Side-chain preferences of a nanobody modelled against the carrier domain of atrochrysone carboxylic acid synthase

The nanobody covered a patch of helix and adjoining loop, rich in acidic and aromatic side chains, on the carrier domain of atrochrysone carboxylic acid synthase from Aspergillus terreus. All structures and outcomes were computed predictions of the interface, and none was checked by experiment.

Target sequence: VDSNSTAARALALVAKEAGMEVTDLQDDAIFANLGVDSLMSLVIAEKFREELGVVVAGSLFLEYPTVGDLKSWLLEYY

Starting nanobody: QVQLVESGGALVQPGGSLRLSCAASGFTVRTSVMRWYRQAPGKEREWVAYIGVSGSSTSYEDSVKGRFTISRDDARNTVYLQMNSLKPEDTAVYYCAKPGPTIGGVIKYSWGQGTQVTVSS

Co-folded model of the target and the binder:
């Protein structure tokens, strides 16, 4: 994934909010197990909108429970 | 253009089995999350099964766990729902669904036409 792609930037925002390095976000990692709860999901969604122009709801992390699921969706549409 | 075509629905007796197919075009099933939903007459559409892209993860609604299995055949670009030990309460139109882009922050799904499953003695 290109380091300047929307998907790469989105994963960097997730890593920052979860307190980890983007390289620690393995495709099979489950967001709930990484500590992405409902409050953190809202914060991340707002940052996606503000920093990336990607408008999503916090329910995104329920729709795409793993890092790989979200990455694939972002690569398809952004 | 994304198209989804469900097939395999039939009338079966309680305890029977069916395999539903969802033939996809306009995208690659291997790199997309896919879901099955169902809708019984007079009821809201409910989620049934999920298959993700990473780690081959799957999950199921509680009432179908152990009876239904979602799978995909990447070479045929097709998603399956194997339904065993069918019960009358499984009677519904079954839909496969692919998530699309957001509109107003809401993920808009692409749906097929549905396939009717009827479990009746």
């Amino acid at each position: 994934v290109d380091s300047n792609s929307t998907a790469a930037r989105a994963l960097a925002l997730v890593a920052k909010e979860a307190g980890m390095e983007v390289t620690d976000l393995q495709d099979d990692a489950i967001f709930a197990n990484l500590g992405v709860d409902s409050l953190m999901s809202l914060v991340i969604a707002e940052k996606f909108r503000e920093e990336l122009g990607v408008v999503v709801a916090g329910s995104l992390f329920l729709e795409y429970p793993t890092v790989g699921d979200l990455k694939s969706w972002l690569l398809e549409y952004y | 253009q994304v198209q989804l075509v469900e097939s395999g629905g039939a009338l079966v007796q309680p305890g029977g089995s069916l395999r539903l197919s969802c033939a996809a075009s306009g995208f690659t099933v291997r790199t997309s999350v896919m879901r099955w939903y169902r809708q019984a007459p007079g009821k809201e559409r409910e989620w049934v099964a999920y298959i993700g892209v990473s780690g081959s993860s799957t999950s199921y609604e509680d009432s179908v766990k152990g009876r239904f299995t979602i799978s995909r055949d990447d070479a045929r670009n097709t998603v399956y729902l194997q339904m065993n030990s069918l019960k009358p309460e499984d009677t519904a139109v079954y839909y496969c669904a692919k998530p699309g882009p957001t509109i107003g922050g809401v993920i808009k799904y692409s749906w097929g036409q549905g396939t009717q499953v009827t479990v009746s003695s």

Residues were numbered sequentially along each chain, without an antibody numbering scheme. In the starting model, binder residues R35, I107 and Y109 surrounded target E63, while binder V33, Y50 and V53 gathered around target D69. The binder's CDR3 stretch from K98 to T102 ran across target Y64, W73, E76, Y77 and Y78. This design served as the first lead.

The CDR1 replacement R35K was predicted to weaken binding. The arginine had formed a salt bridge with target E63, packed against it and hydrogen-bonded to its backbone, whereas the lysine variant could not be placed reliably. Lysine keeps the charge, so the broader hydrogen-bonding group of arginine probably mattered.

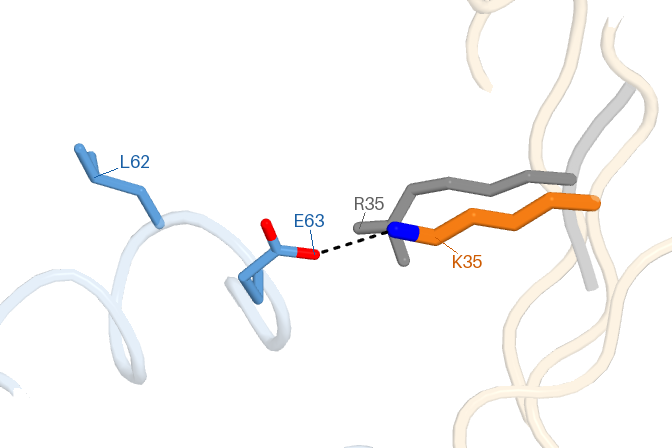
R35K is shown near target L62 and E63, with the old side chain in gray, the new one in orange and target residues in blue. Each close-up shows one of several predicted models, with close polar atoms joined by dashes; the text follows the consensus of the predictions, so the two can differ.

V33T, also in CDR1, scored below the starting design. Valine had rested against target Y64 and D69, and no dependable pose emerged with threonine. The two are nearly the same size, which suggested that a hydroxyl was a poor substitute for a methyl group beside the target's aromatic ring.

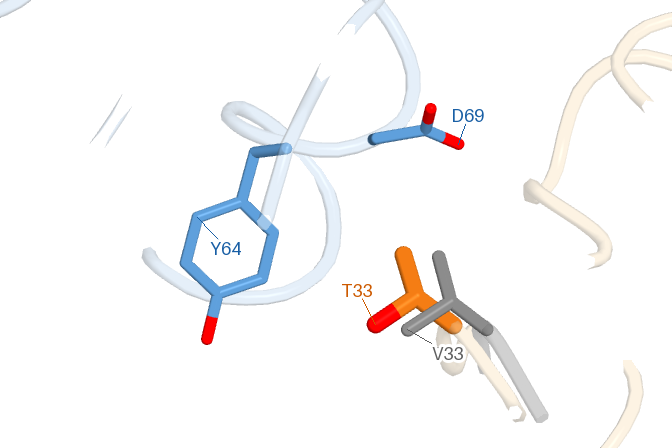
V33T is shown with target Y64 and D69.

With Y109I in CDR3, the modelled interaction got weaker. Tyrosine had both packed against target E63 and hydrogen-bonded to it, and the variant's placement was uncertain. Isoleucine has no side-chain donor to offer a carboxylate, a plausible reason for the loss.

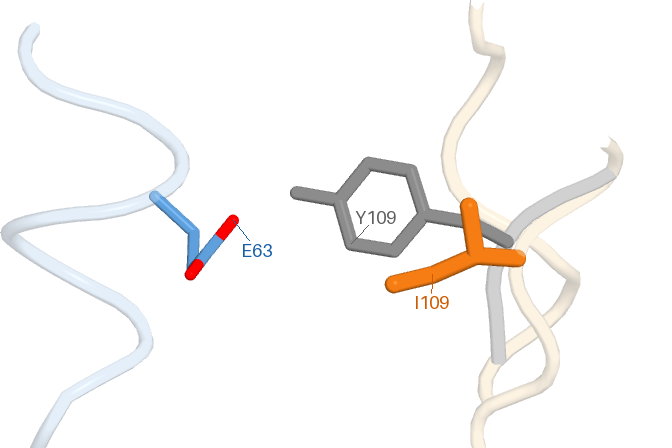
Y109I is overlaid on the earlier pose beside target E63.

The CDR2 replacement Y50W was predicted to be harmful. The tyrosine had lain against target P65 and hydrogen-bonded to target D69, but the tryptophan variant found no convincing fit. Its larger ring probably could not present a donor in the same place.

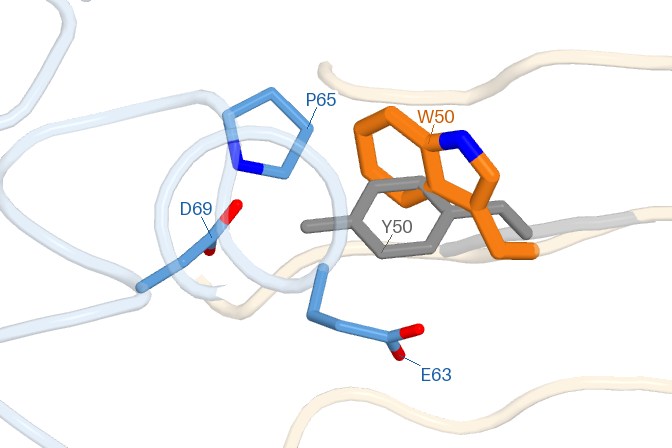
Y50W is overlaid on the earlier pose with target E63, P65 and D69.

At the same position, Y50D was predicted to destabilize the complex. No reliable arrangement replaced the tyrosine's contacts with target P65 and D69. Aspartate lacks both the ring and the reach, and its charge may have been unwelcome near the target's carboxylates.

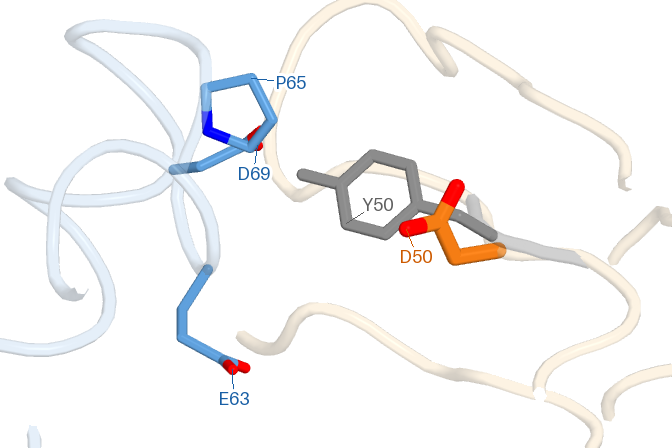
Y50D is superimposed on the earlier pose with target E63, P65 and D69.

G100S in CDR3 scored below the starting design. The glycine backbone had hydrogen-bonded to target W73, while the serine variant had no well-defined binding mode. Adding a side chain may have crowded the site or disfavored the loop shape behind that bond.

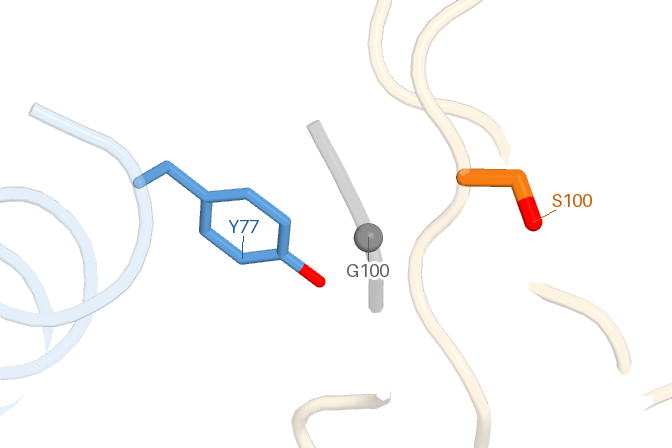
G100S is shown beside target Y77.

M34I in CDR1 was predicted to strengthen binding, and this variant became the current lead. Neither side chain made steady contact with the target, but neighboring binder R35 gained a hydrogen bond to the backbone of target L62. This position usually faces the nanobody core, so isoleucine may have acted by adjusting how its neighbors were presented.

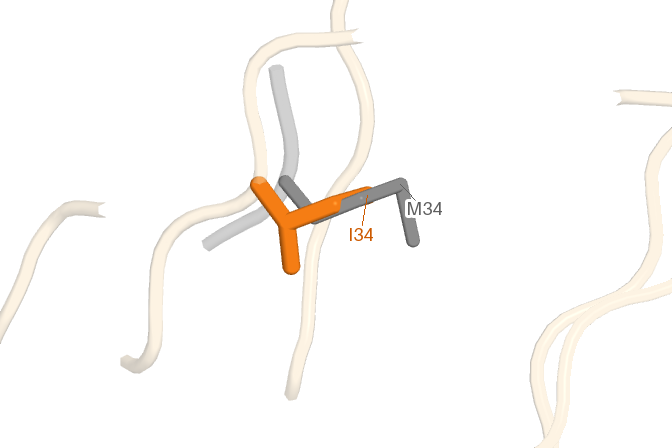
M34I is shown with no target residue close enough to be drawn.

On the M34I background, G100D made the modelled interaction much weaker. Glycine's backbone bond to target W73 gave way to an unresolved pose. As with serine, any side chain may have been hard to accommodate, and this one also brought negative charge toward an acidic surface.

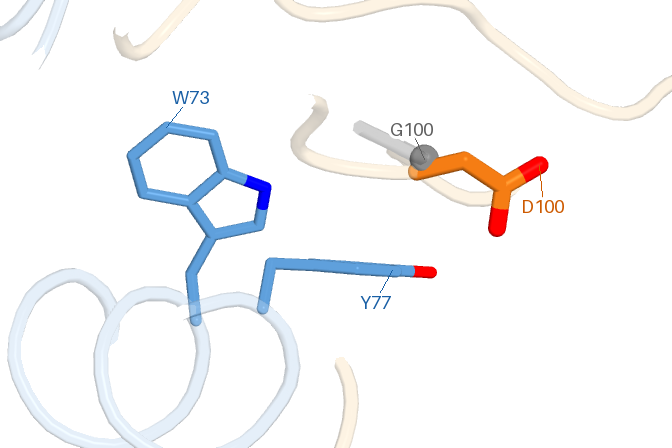
G100D is overlaid on the earlier pose with target W73 and Y77.

A variant combining V53H in CDR2 with Y109V in CDR3 scored far below the current lead. Binder V53 had packed against target G68 and D69, with a backbone hydrogen bond to the latter, and binder Y109 had hydrogen-bonded to target E63. The variant could not be positioned with confidence, and either replacement, or both, could have been responsible.

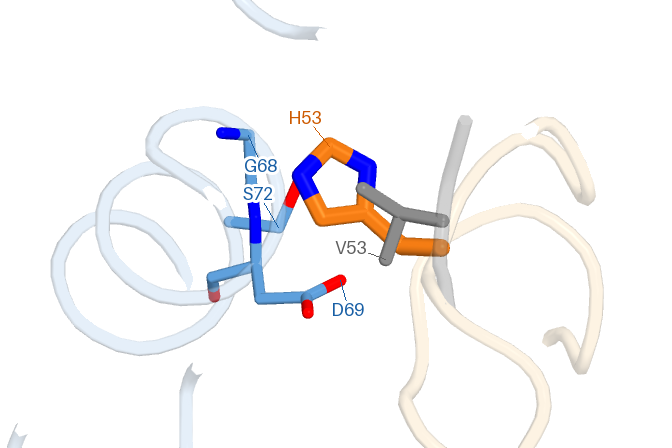
V53H is overlaid on the earlier pose with target G68, D69 and S72.

S54Y in CDR2 was predicted to stabilize the complex and was carried forward with M34I. Serine had sat against target D28, whereas tyrosine only grazed target D27 and S72, and binder V33 lost its packing against target Y64. A larger ring might cover more of the interface rim, but these contacts did not explain the gain.

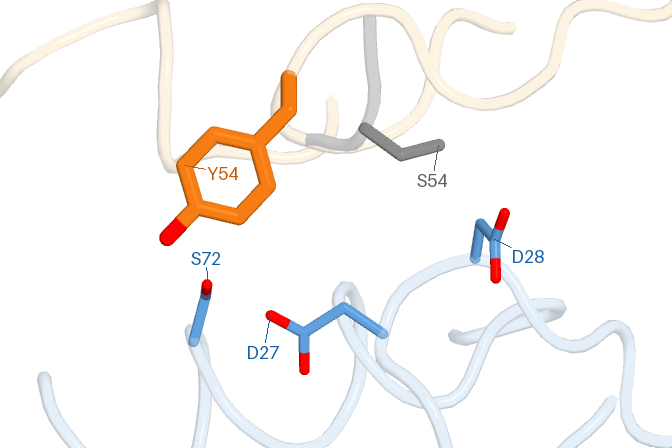
S54Y is shown with target D27, D28 and S72.

The CDR3 replacement I107L was predicted to be harmless, scoring about level with the current lead, and was not retained. Isoleucine had packed against target E63; leucine kept that contact and also reached target W73. The position appeared to accept either aliphatic shape, with no evident benefit from the added contact.

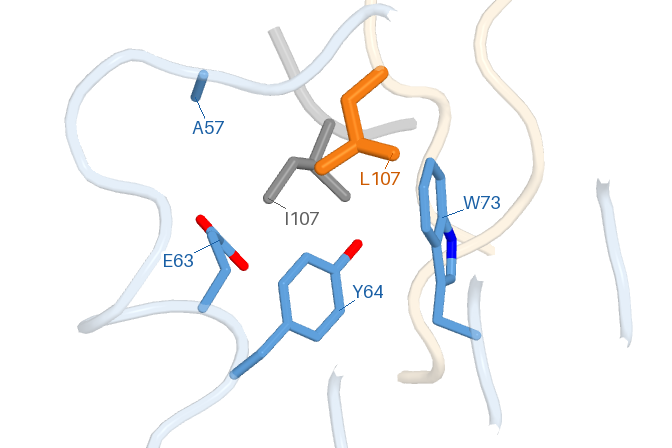
I107L is shown among target A57, E63, Y64 and W73.

V33K was predicted to weaken binding greatly. In the current lead, valine had packed against target D69, yet placing a positive charge near that acid yielded no trustworthy pose. Together with V33T, this pointed to a site suited to a compact, nonpolar side chain.

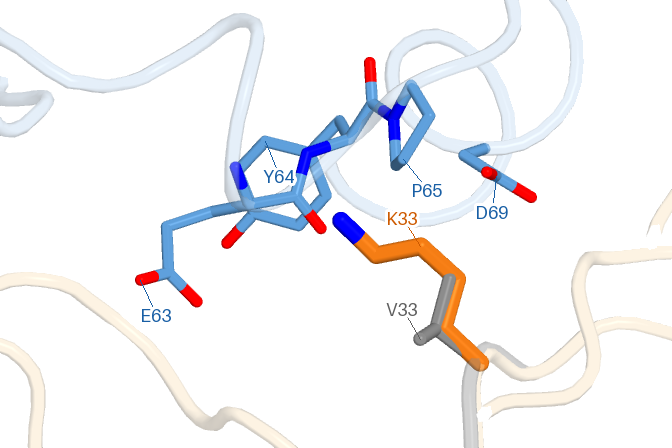
V33K is superimposed on the earlier pose with target E63, Y64, P65 and D69.

With Y50S, the modelled interaction became far weaker. The current lead's tyrosine had packed against target P65 and D69 while hydrogen-bonding to the latter, and the serine variant's placement was uncertain. Serine keeps a hydroxyl, but presumably holds it too near the backbone and leaves the ring's space empty.

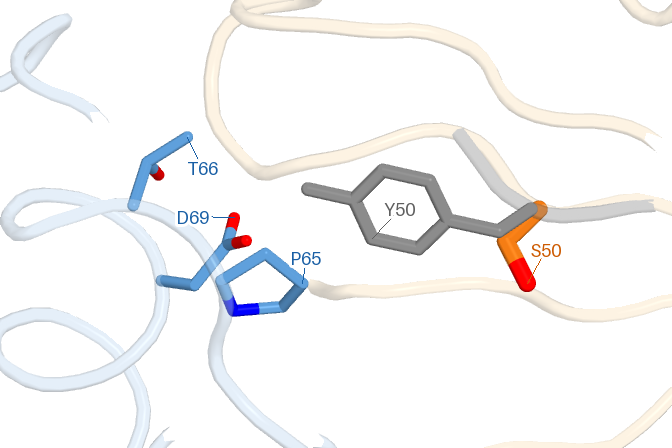
Y50S is overlaid on the earlier pose with target P65, T66 and D69.

The paired CDR3 replacements P101A and Y109F were predicted to be very harmful. Proline had rested on target Y77 and tyrosine had hydrogen-bonded to target E63, but no dependable complex was obtained for the variant. Alanine could have loosened the loop, and phenylalanine lacks the bonding hydroxyl; the two effects could not be separated.

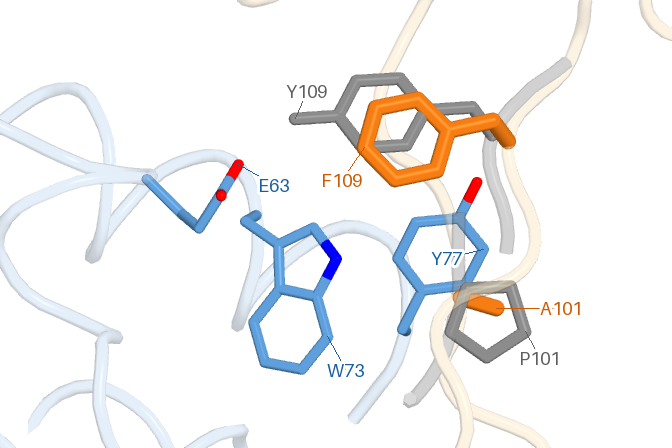
P101A and Y109F are overlaid on the earlier pose with target E63, W73 and Y77.

Y50H scored far below the current lead. Histidine offers both a ring and a donor, yet it gave no reliable counterpart to the tyrosine's contacts with target P65 and D69. Alongside the tryptophan, aspartate and serine variants, this suggested that tyrosine's particular length and geometry were what suited the site.

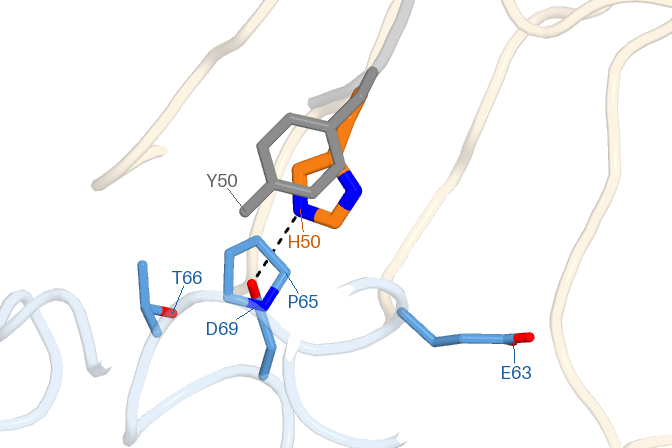
Y50H is shown with target E63, P65, T66 and D69.

Together, the CDR2 replacements V53H and S56N were predicted to destabilize the complex severely. Valine had fitted against target G68 and D69, while serine had only brushed target D28 and T66, and the variant's pose was unresolved. The closer contacts made position 53 the likelier cause, although V53H was never tested alone.

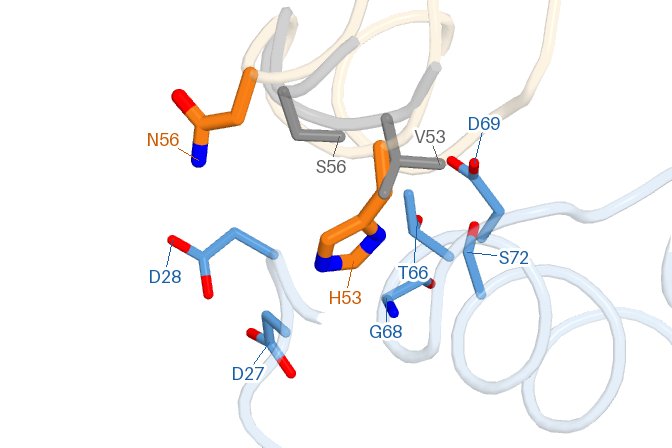
V53H and S56N are shown with target D27, D28, T66, G68, D69 and S72.

The single replacement V53K was predicted to weaken binding sharply. Valine's packing against target G68 and D69 and its backbone bond to D69 gave way to an uncertain placement. A target glycine allows close approach, so a long, charged side chain probably fitted poorly, as the bulkier histidine may also have done.

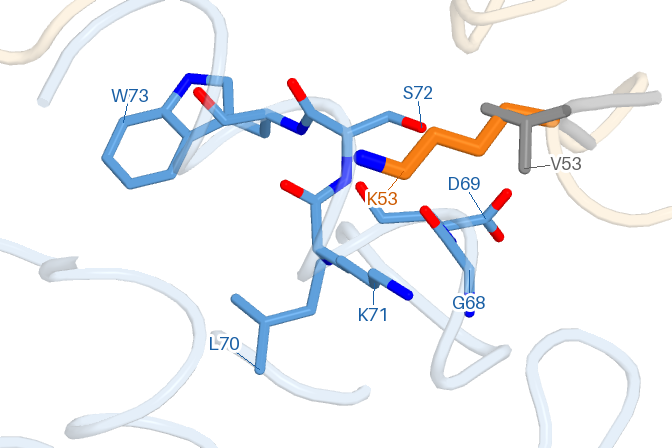
V53K is overlaid on the earlier pose with target G68, D69, L70, K71, S72 and W73.

Combining T31L in CDR1 with K108Y in CDR3 was predicted to be helpful, and both replacements were kept. Binder position 31 made only glancing contact with target S72 before and after, and position 108 had no steady target contact in either form. Elsewhere, binder V33 regained its packing against target Y64, as did binder T102 against target W73. The benefit may therefore have come indirectly through loop positioning, and it could not be assigned to either replacement alone.

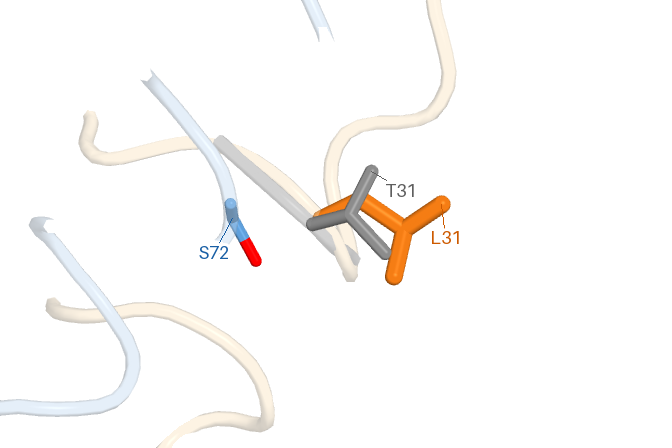
T31L is shown beside target S72.

The best design overall carried T31L, M34I, S54Y and K108Y. It scored far above the starting nanobody, and its interface was predicted with moderate confidence. In this model, binder Y54 packed against target D27.

Final nanobody: QVQLVESGGALVQPGGSLRLSCAASGFTVRLSVIRWYRQAPGKEREWVAYIGVYGSSTSYEDSVKGRFTISRDDARNTVYLQMNSLKPEDTAVYYCAKPGPTIGGVIYYSWGQGTQVTVSS

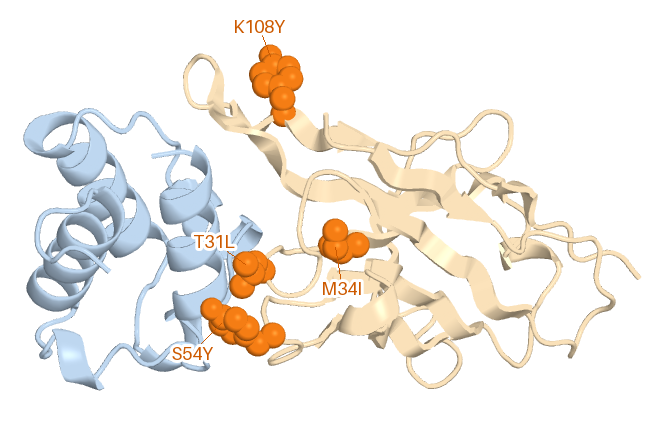
The whole final complex is shown with the target in pale blue, the binder in pale orange and the side chains that differ from the start as orange spheres.

Overall, the predictions favored a binder that met the target's acidic residues with well-placed hydrogen bonds and close packing. Around target E63, they favored arginine at binder position 35, tyrosine at 109, and either isoleucine or leucine at 107. Along the target stretch from Y64 to D69, they favored tyrosine at binder position 50 and compact, nonpolar valines at 33 and 53. Glycine was preferred at binder position 100, beside target W73. Binder K98 formed a salt bridge with target E76, and binder P99, P101 and T102 lay against the target's aromatic residues, although none of these was varied alone.

The predictions disfavored adding lysine at binder positions 33 or 53 despite the nearby acid, giving position 100 a side chain, and even conservative swaps such as R35K, V33T and Y50W. The replacements they rewarded lay at the rim or away from direct contact: isoleucine at 34, tyrosine at 54, and leucine at 31 together with tyrosine at 108, all with the central side chains left in place.